Target, a DUF4351 domain-containing protein from Chamaesiphon sp.: MNLSPLYLEQIDIATQKGRNEEGKSLMIRMLTRKLGKLDADSIELINSLSLESIESLGDALLDFNTTDDLTAWLDKSLSGIQ

Starting binder, a 125-residue nanobody (VHH): QVQLVESGGGLVQTGGSLRLSCAASGRTDSIKMIGWFRQAPGKEREFVSSIIWGTGIAFYANSVKGRFTISRDNAKNTVYLQMNSLKAEDTAVYYCAALVRGVHRFRRPERYDYWGQGTQVTVSS

Backbone model:
């Protein structure tokens, strides 16, 4: 049975969306383990990040020491503060 | 300095709809987020909804999720709150507020530096 090109495109879109959500979930777990419990606002902000921003957060978390480092990073990423 | 003016409040029956507007002026380039808060008599201001100024990403309190929609008109420096399926517990003075120092802790009213005068919304049965 041959699947239509439109059906295959829909499967690919859903797979990429699923990988993005898994990246956000993993990031929240890693940040929680390193920094402790995150406030709900921080979790909502992380869940609003693009895939590119999630990847950048993954690199940055290596240098985080406190939740203040996370909030500063989120402010820069989501509001353009330099 | 940022100035905010709310409009669109009024009296409406349960199940009805209203659209609030928040017009921003002054140093609008400093705005990072616009939030809507509400305050019923004898209660503290509570978070309703917010929108990141640059991206349009929106957040909602659980009590209004699915009923309220926040949006921004880029050309008019105006944020709207569309309120549908209104309930008696939505009765309050609604305030818009501007966050200019990042976006963290955006549900906390004390984080916001600039506030409008408020607009009354009354939902009657």
């Amino acid at each position: 049975m041959n699947l239509s090109p439109l059906y295959l495109e829909q499967i690919d879109i859903a797979t990429q969306k699923g990988r993005n959500e898994e990246g956000k979930s993993l990031m929240i777990r890693m940040l929680t383990r390193k920094l402790g419990k995150l406030d709900a606002d921080s979790i909502e902000l992380i869940n609003s990040l693009s895939l590119e921003s999630i990847e950048s957060l993954g690199d940055a978390l290596l240098d985080f020491n406190t939740t203040d480092d996370l909030t500063a990073w989120l402010d820069k990423s989501l509001s353009g503060i330099q | 300095q940022v100035q905010l003016v709310e409009s669109g409040g009024g009296l409406v029956q349960t199940g009805g709809s209203l659209r609030l507007s928040c017009a921003a002026s002054g140093r609008t380039d400093s705005i990072k987020m616009i939030g809507w808060f509400r305050q019923a008599p004898g209660k503290e201001r509570e978070f309703v909804s917010s929108i990141i100024w640059g991206t349009g990403i929106a957040f909602y309190a659980n009590s209004v999720k699915g009923r309220f929609t926040i949006s921004r008109d880029n050309a008019k420096n105006t944020v709207y709150l569309q309120m549908n399926s209104l309930k008696a517990e939505d009765t309050a003075v609604y305030y818009c507020a501007a966050l200019v120092r990042g976006v963290h802790r955006f549900r906390r009213p004390e984080r916001y530096d600039y506030w409008g005068q408020g607009t009354q919304v009354t939902v009657s049965s």

The site is mostly helical, with the target's hydrophobic L45 and L78 lying among the acidic D41, E44 and D75. The nanobody meets it with K32 in CDR1, with I52, I57 and F59 in CDR2, and with V103, H104, F106 and R107 in CDR3. Numbering is sequential along each chain, not an antibody scheme. All structures and binding outcomes here are computed, not measured. Each round makes replacements in the incumbent, the best binder so far.

Problem 1. How does H104T with R105P, both in CDR3, look for binding?

Solution. Poor; predicted binding deteriorates sharply. H104 rests against target T71 and D75, hydrogen-bonding to D75 through both backbone and side chain. T104 reaches target L45 but keeps only the backbone bond. P105 sits against target D41, which R105 only grazed, and binder F106 gains a backbone bond to D41. The lost side-chain bond or proline's rigidity may outweigh these gains. The starting design stays.

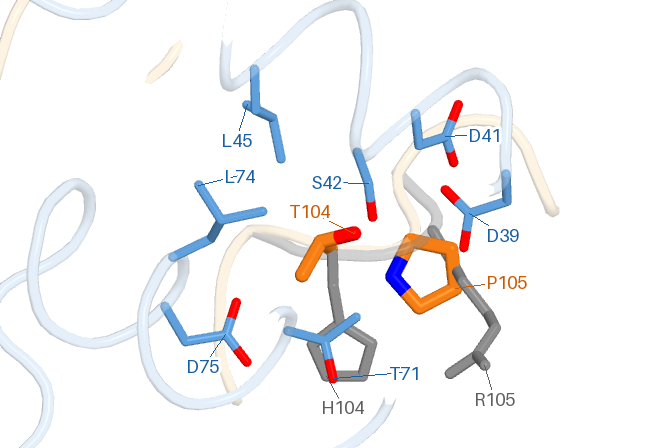
H104T and R105P, with old side chains in gray, new ones in orange, and target residues including D41, L45, T71 and D75 in blue. The close-ups each come from a single predicted structure, whose polar contacts are dashed; a bond that most other predictions lack is treated as absent in the text.

Problem 2. Could V103K with H104K boost the binder's affinity for the target?

Solution. No, the pair is predicted to reduce it greatly. V103 normally nestles against target L45 and L78, while H104 bonds to D75. The variant cannot be placed reliably, so its contacts are unknown. Lysines might seem suited to an acidic site, but putting a charge against two leucines is plausibly costly.

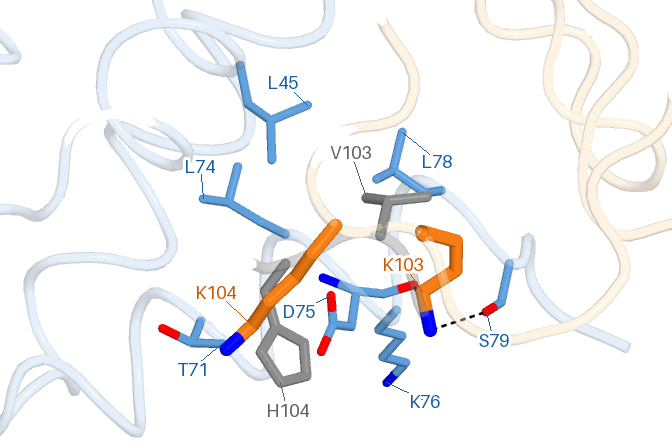
V103K and H104K near target L45, T71, D75 and L78.

Problem 3. Should F59L with G102Y be avoided?

Solution. Yes, modelled binding drops steeply. F59 spans target E44, L45 and S48, whereas G102 in CDR3 only skims D75, S79 and I81. No dependable arrangement emerges for the variant. Leucine may cover too little of the helix, or tyrosine may crowd a loop that relies on glycine's flexibility.

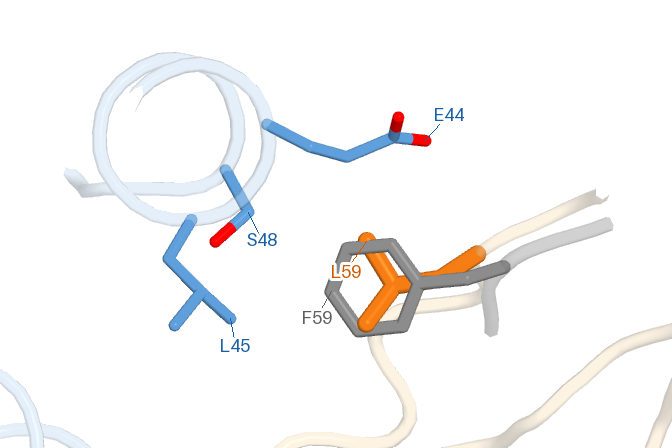
F59L beside target E44, L45 and S48.

Problem 4. Where does the variant with R101K and H104R land relative to the incumbent?

Solution. Far below it in predicted binding. R101 in CDR3 has only marginal contact with target D75 and I81, and lysine preserves its charge. H104 is closely engaged with D75, so a long arginine there is the more natural suspect. That remains a guess, since the changes come together and the new binding geometry is uncertain.

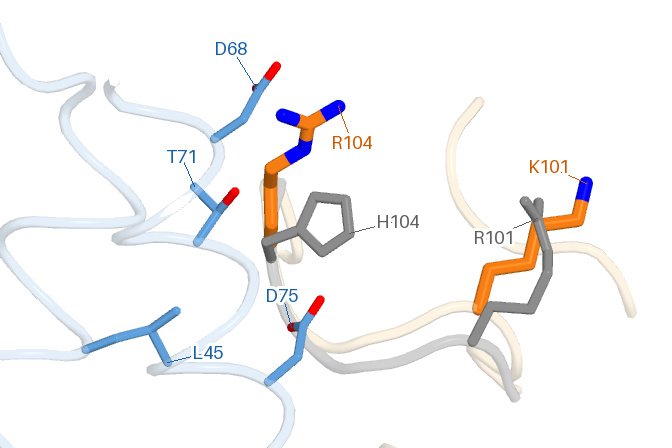
H104R and R101K with target L45, D68, T71 and D75.

Problem 5. Would you keep the variant with G102D and F106L, or drop it?

Solution. Drop it; computed binding suffers badly, and there is no trustworthy structure to inspect. Aspartate at 102 would bring a negative charge near target D75. Leucine at 106 removes the ring that lies across target D41, E44 and L45. Either could hurt.

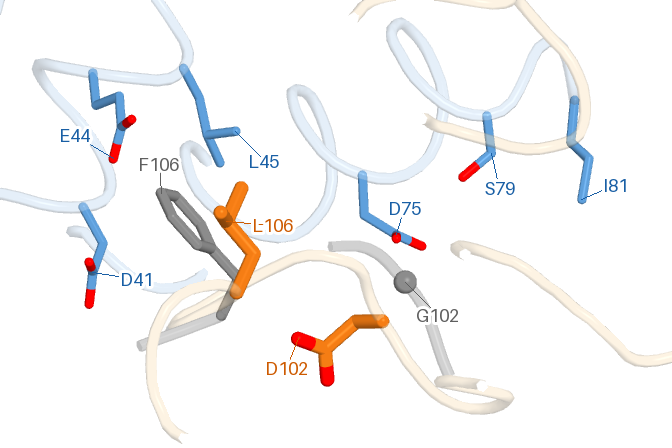
F106L and G102D with target D41, E44, L45 and D75.

Problem 6. Should I prioritize K32R with F59N when choosing which binders to make?

Solution. No, deprioritize it; predicted binding falls a long way. K32 leans on target S79 and I81, and arginine keeps its charge with a bulkier tip. F59N trades a broad ring for a small polar amide beside target L45. The variant has no clear placement, but both rounds that remove F59 have fared badly, hinting that the ring matters.

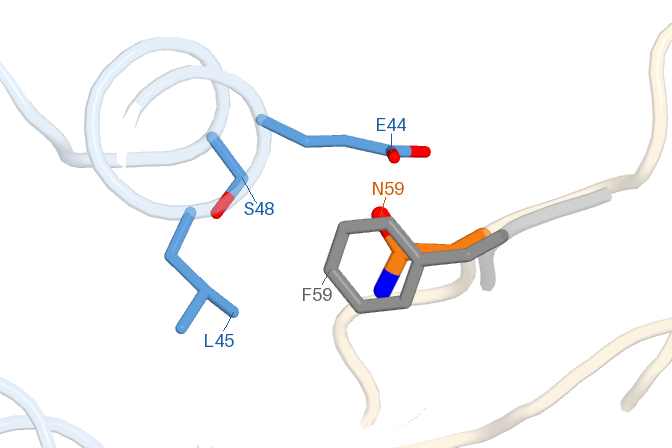
F59N beside target E44, L45 and S48.

Problem 7. How does V103I alone look for binding?

Solution. Poor; modelled binding deteriorates. Isoleucine retains valine's contacts with target L45 and L78 and its backbone bond to D75, while binder K32 loses contact with target I81. The local contacts do not explain the decline, though an extra carbon in a snug space may nudge the neighboring loops.

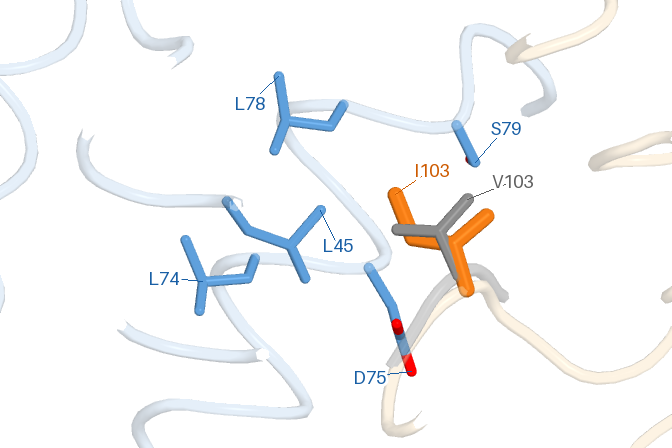
V103I among target L45, L74, D75 and L78.

Problem 8. Could H104T with R105F boost affinity?

Solution. Yes, it is predicted to, and both replacements enter the incumbent. T104 holds both hydrogen bonds to target D75 and stays against T71, while adding L45 and L74. F105 settles onto target D39 and T71, where arginine only brushed D39 and D41. Elsewhere, the backbones of binder F106 and R107 bond to D41, and binder R111 forms a salt bridge with D75.

This variant differs from that of round 1 only at 105, so phenylalanine serves much better than proline there. Proline may prevent the loop shape that lets threonine engage fully.

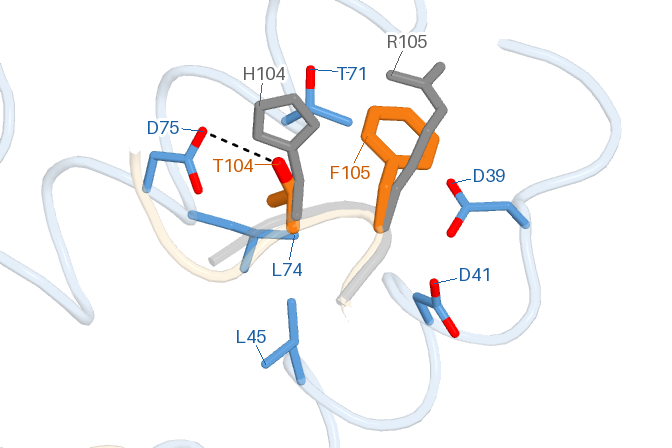
H104T and R105F with target D39, D41, L45, T71, L74 and D75.

Problem 9. Should T55L, in CDR2, be avoided?

Solution. No, it boosts predicted binding and is carried forward. T55 has no lasting contact with the target, but leucine reaches target L78, joining binder I52 and V103 around it. The longer, nonpolar side chain probably shields more of that leucine from water.

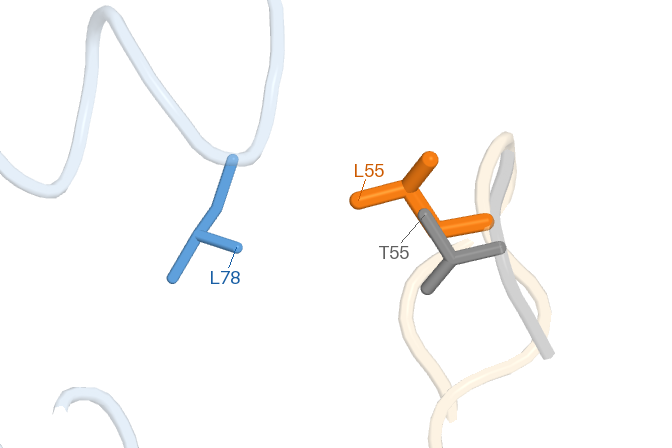
T55L next to target L78.

Problem 10. Where does the R111Y variant land relative to the incumbent?

Solution. Far below it, by prediction. R111 in CDR3 only lightly touches target D75 in this incumbent, although the two formed a salt bridge in round 8. Tyrosine makes no stable contact at all. The penalty is larger than so slight a contact suggests, and may reflect lost attraction to the acidic surface or a role for arginine in shaping the loop.

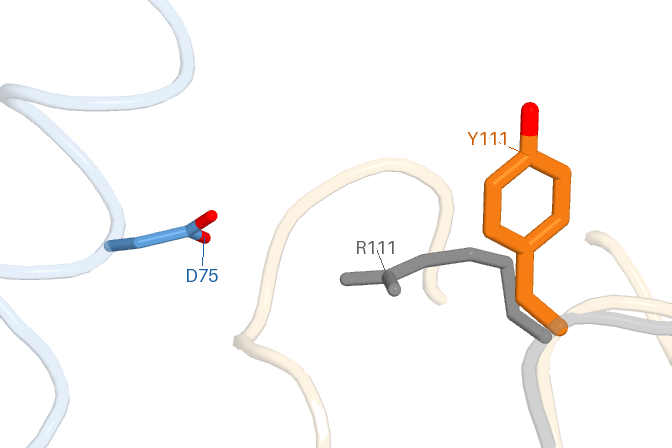
R111Y with target D75.

Problem 11. Would you keep the variant with V100T and R107S, or drop it?

Solution. Keep it; computed binding improves, and it becomes the incumbent. Position 100 in CDR3 has no consistent target contact before or after. S107 gives up arginine's salt bridges to target D41 and E44, retains the backbone bond to D41, and adds a side-chain hydrogen bond to it. A short hydroxyl may cost less to fix in place than a flexible, exposed arginine, but V100T could also contribute indirectly.

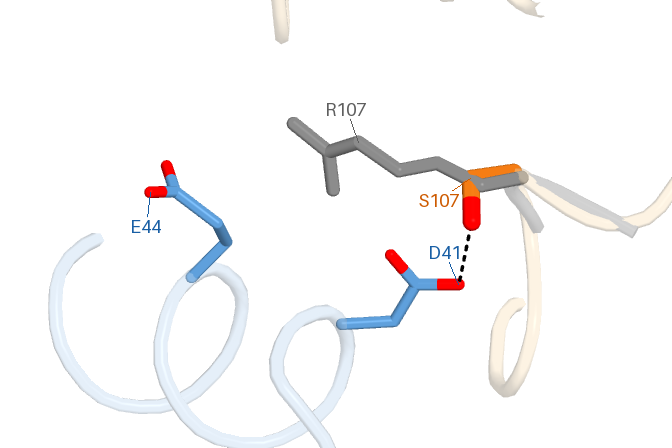
R107S beside target D41 and E44.

Problem 12. Should I prioritize F106L on its own?

Solution. No; expected binding falls sharply. Leucine keeps the backbone bond to target D41 and still touches D41 and L45, but it loses E44. Unlike round 5, this isolates the replacement. Being hydrophobic is apparently not enough here, and the ring's breadth seems to count.

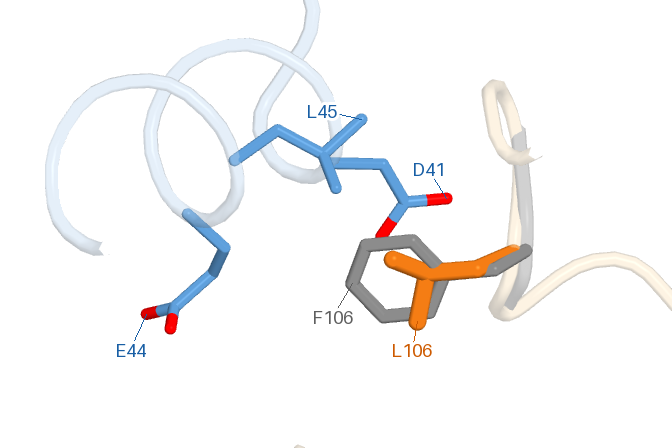
F106L with target D41, E44 and L45.

Problem 13. How does I57Y with F59P look for binding?

Solution. Very poor; predicted binding deteriorates heavily. I57 touches only target S48, while tyrosine also lies against E44 and hydrogen-bonds to its backbone and side chain. P59, however, keeps only E44, losing L45 and S48. The added polar bonds probably cannot repay the missing ring, and proline may also distort CDR2.

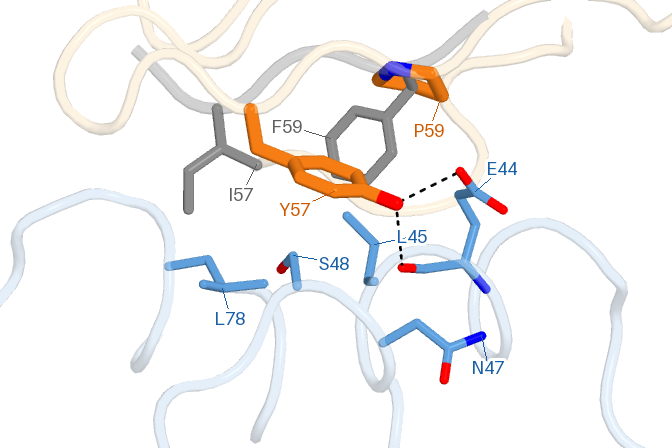
I57Y and F59P near target E44, L45 and S48.

Problem 14. Could F105T with S107N boost affinity?

Solution. No, a large reduction is predicted. T105 gives up the ring's contacts with target D39 and T71 and gains a backbone bond to D41. N107 loses both of serine's bonds to D41 and hardly meets it, and the salt bridge from binder R111 to target D75 disappears. Disruption of these polar links is a plausible cause, though this round cannot divide the blame.

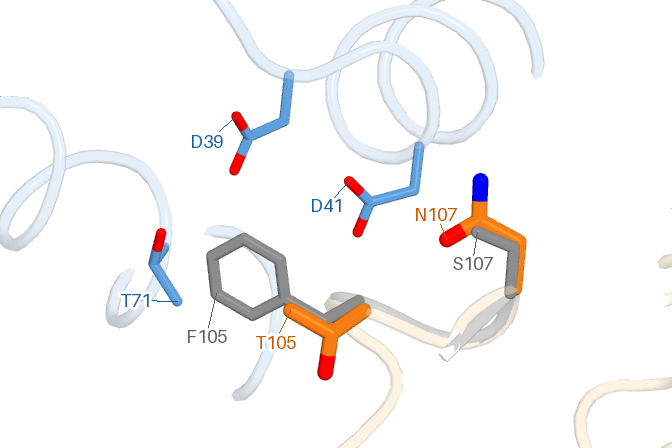
F105T and S107N with target D39, D41 and T71.

Problem 15. Should F105S be avoided?

Solution. Not necessarily; modelled binding is about the same, and the incumbent keeps F105. Serine loses the packing against target D39 and T71 and merely grazes D39 and D41. Those ring contacts therefore appear dispensable in this design. By inference, round 8's gain may owe more to T104 or to removing R105, and round 14's loss may owe more to S107N.

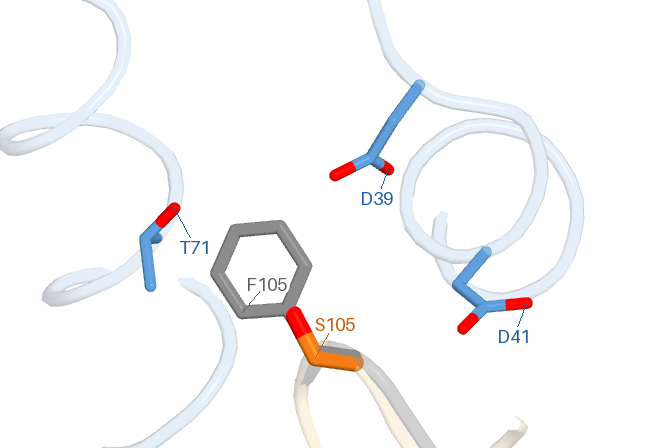
F105S with target D39, D41 and T71.

Problem 16. Where does the variant with R101Y and V103P land relative to the incumbent?

Solution. Far below it in computed binding. Y101 loses arginine's faint contact with target D75. P103 still meets target L45 and L78 and rests on D75, but valine's backbone bond to D75 is gone, consistent with proline having no amide hydrogen to donate. The binder also shifts on the target, and its R111 loses the salt bridge. A weakened hold on D75 likely contributes.

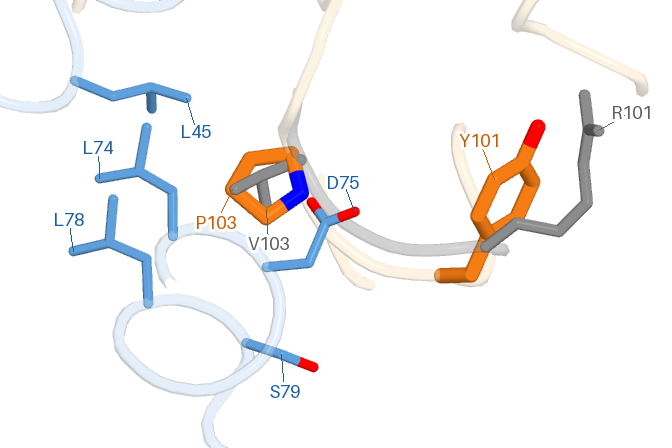
V103P and R101Y near target L45, D75 and L78.

Problem 17. Would you keep the variant with F105N and F106R, or drop it?

Solution. Drop it; predicted binding suffers greatly. N105 leaves target T71 and only skims D39 and D41, much as the tolerated serine did. R106 forms salt bridges with target D41 and E44 but loses phenylalanine's contact with L45, and binder I52 comes away from target L78. Charge pairing seems a poor substitute for covering these leucines.

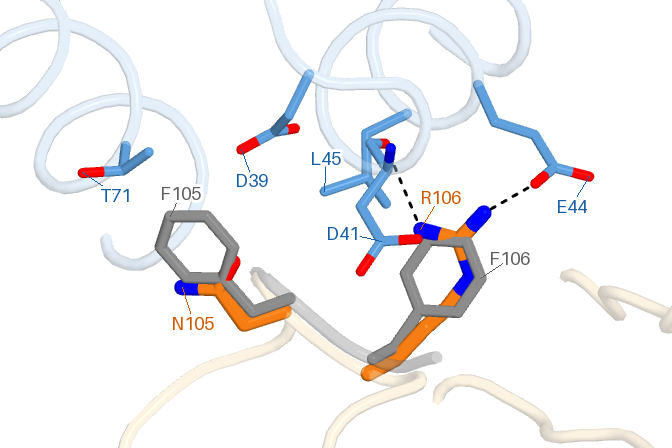
F106R and F105N with target D39, D41, E44, L45 and T71.

The best design overall carries T55L, V100T, H104T, R105F and R107S. It is predicted to bind far better than the starting nanobody, and its interface is modelled with confidence.

Final binder: QVQLVESGGGLVQTGGSLRLSCAASGRTDSIKMIGWFRQAPGKEREFVSSIIWGLGIAFYANSVKGRFTISRDNAKNTVYLQMNSLKAEDTAVYYCAALTRGVTFFSRPERYDYWGQGTQVTVSS

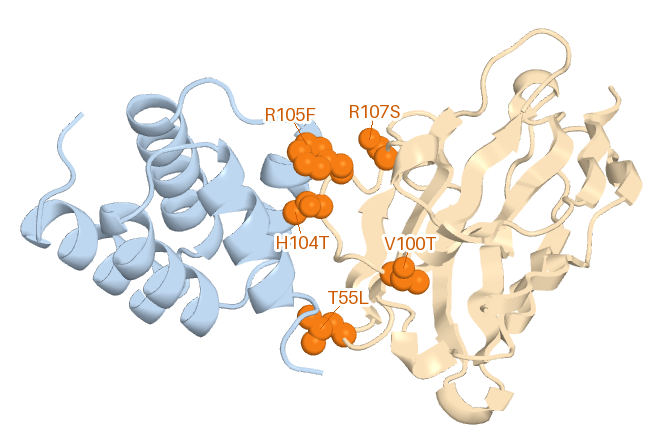
The final complex, with the target in pale blue, the binder in pale orange, and side chains that differ from the start as orange spheres.

The predictions favor a binder that covers this target's leucines with well-fitted nonpolar side chains. Target L45 is met by phenylalanines at binder positions 59 and 106, with the firmer evidence at 106, which was tested alone. Valine at 103 spans L45 and L78 and does better than isoleucine, while I52 and a leucine at 55 add cover for L78.

Around that patch, they favor precise hydrogen bonds to the target's aspartates. D75 is held by the binder's backbone at 103 and 104, by threonine's hydroxyl at 104, and by arginine at 111. D41 is held by the backbone at 106 and 107 and by a small serine at 107. T104 and S107 each arrived with a second replacement, so their individual benefit is inferred. Position 105 accepts either phenylalanine or serine.

The designs to avoid, on these predictions, are those that remove the ring at 59 or 106, exchange R111 for tyrosine, or put proline at 59, 103 or 105. Variants with lysine or arginine newly placed at 103, 104 or 106 also fare badly, although these, like the prolines, were tried only in pairs. Acidic as the site is, it appears to reward close fit and intact backbone bonds more than added positive charge.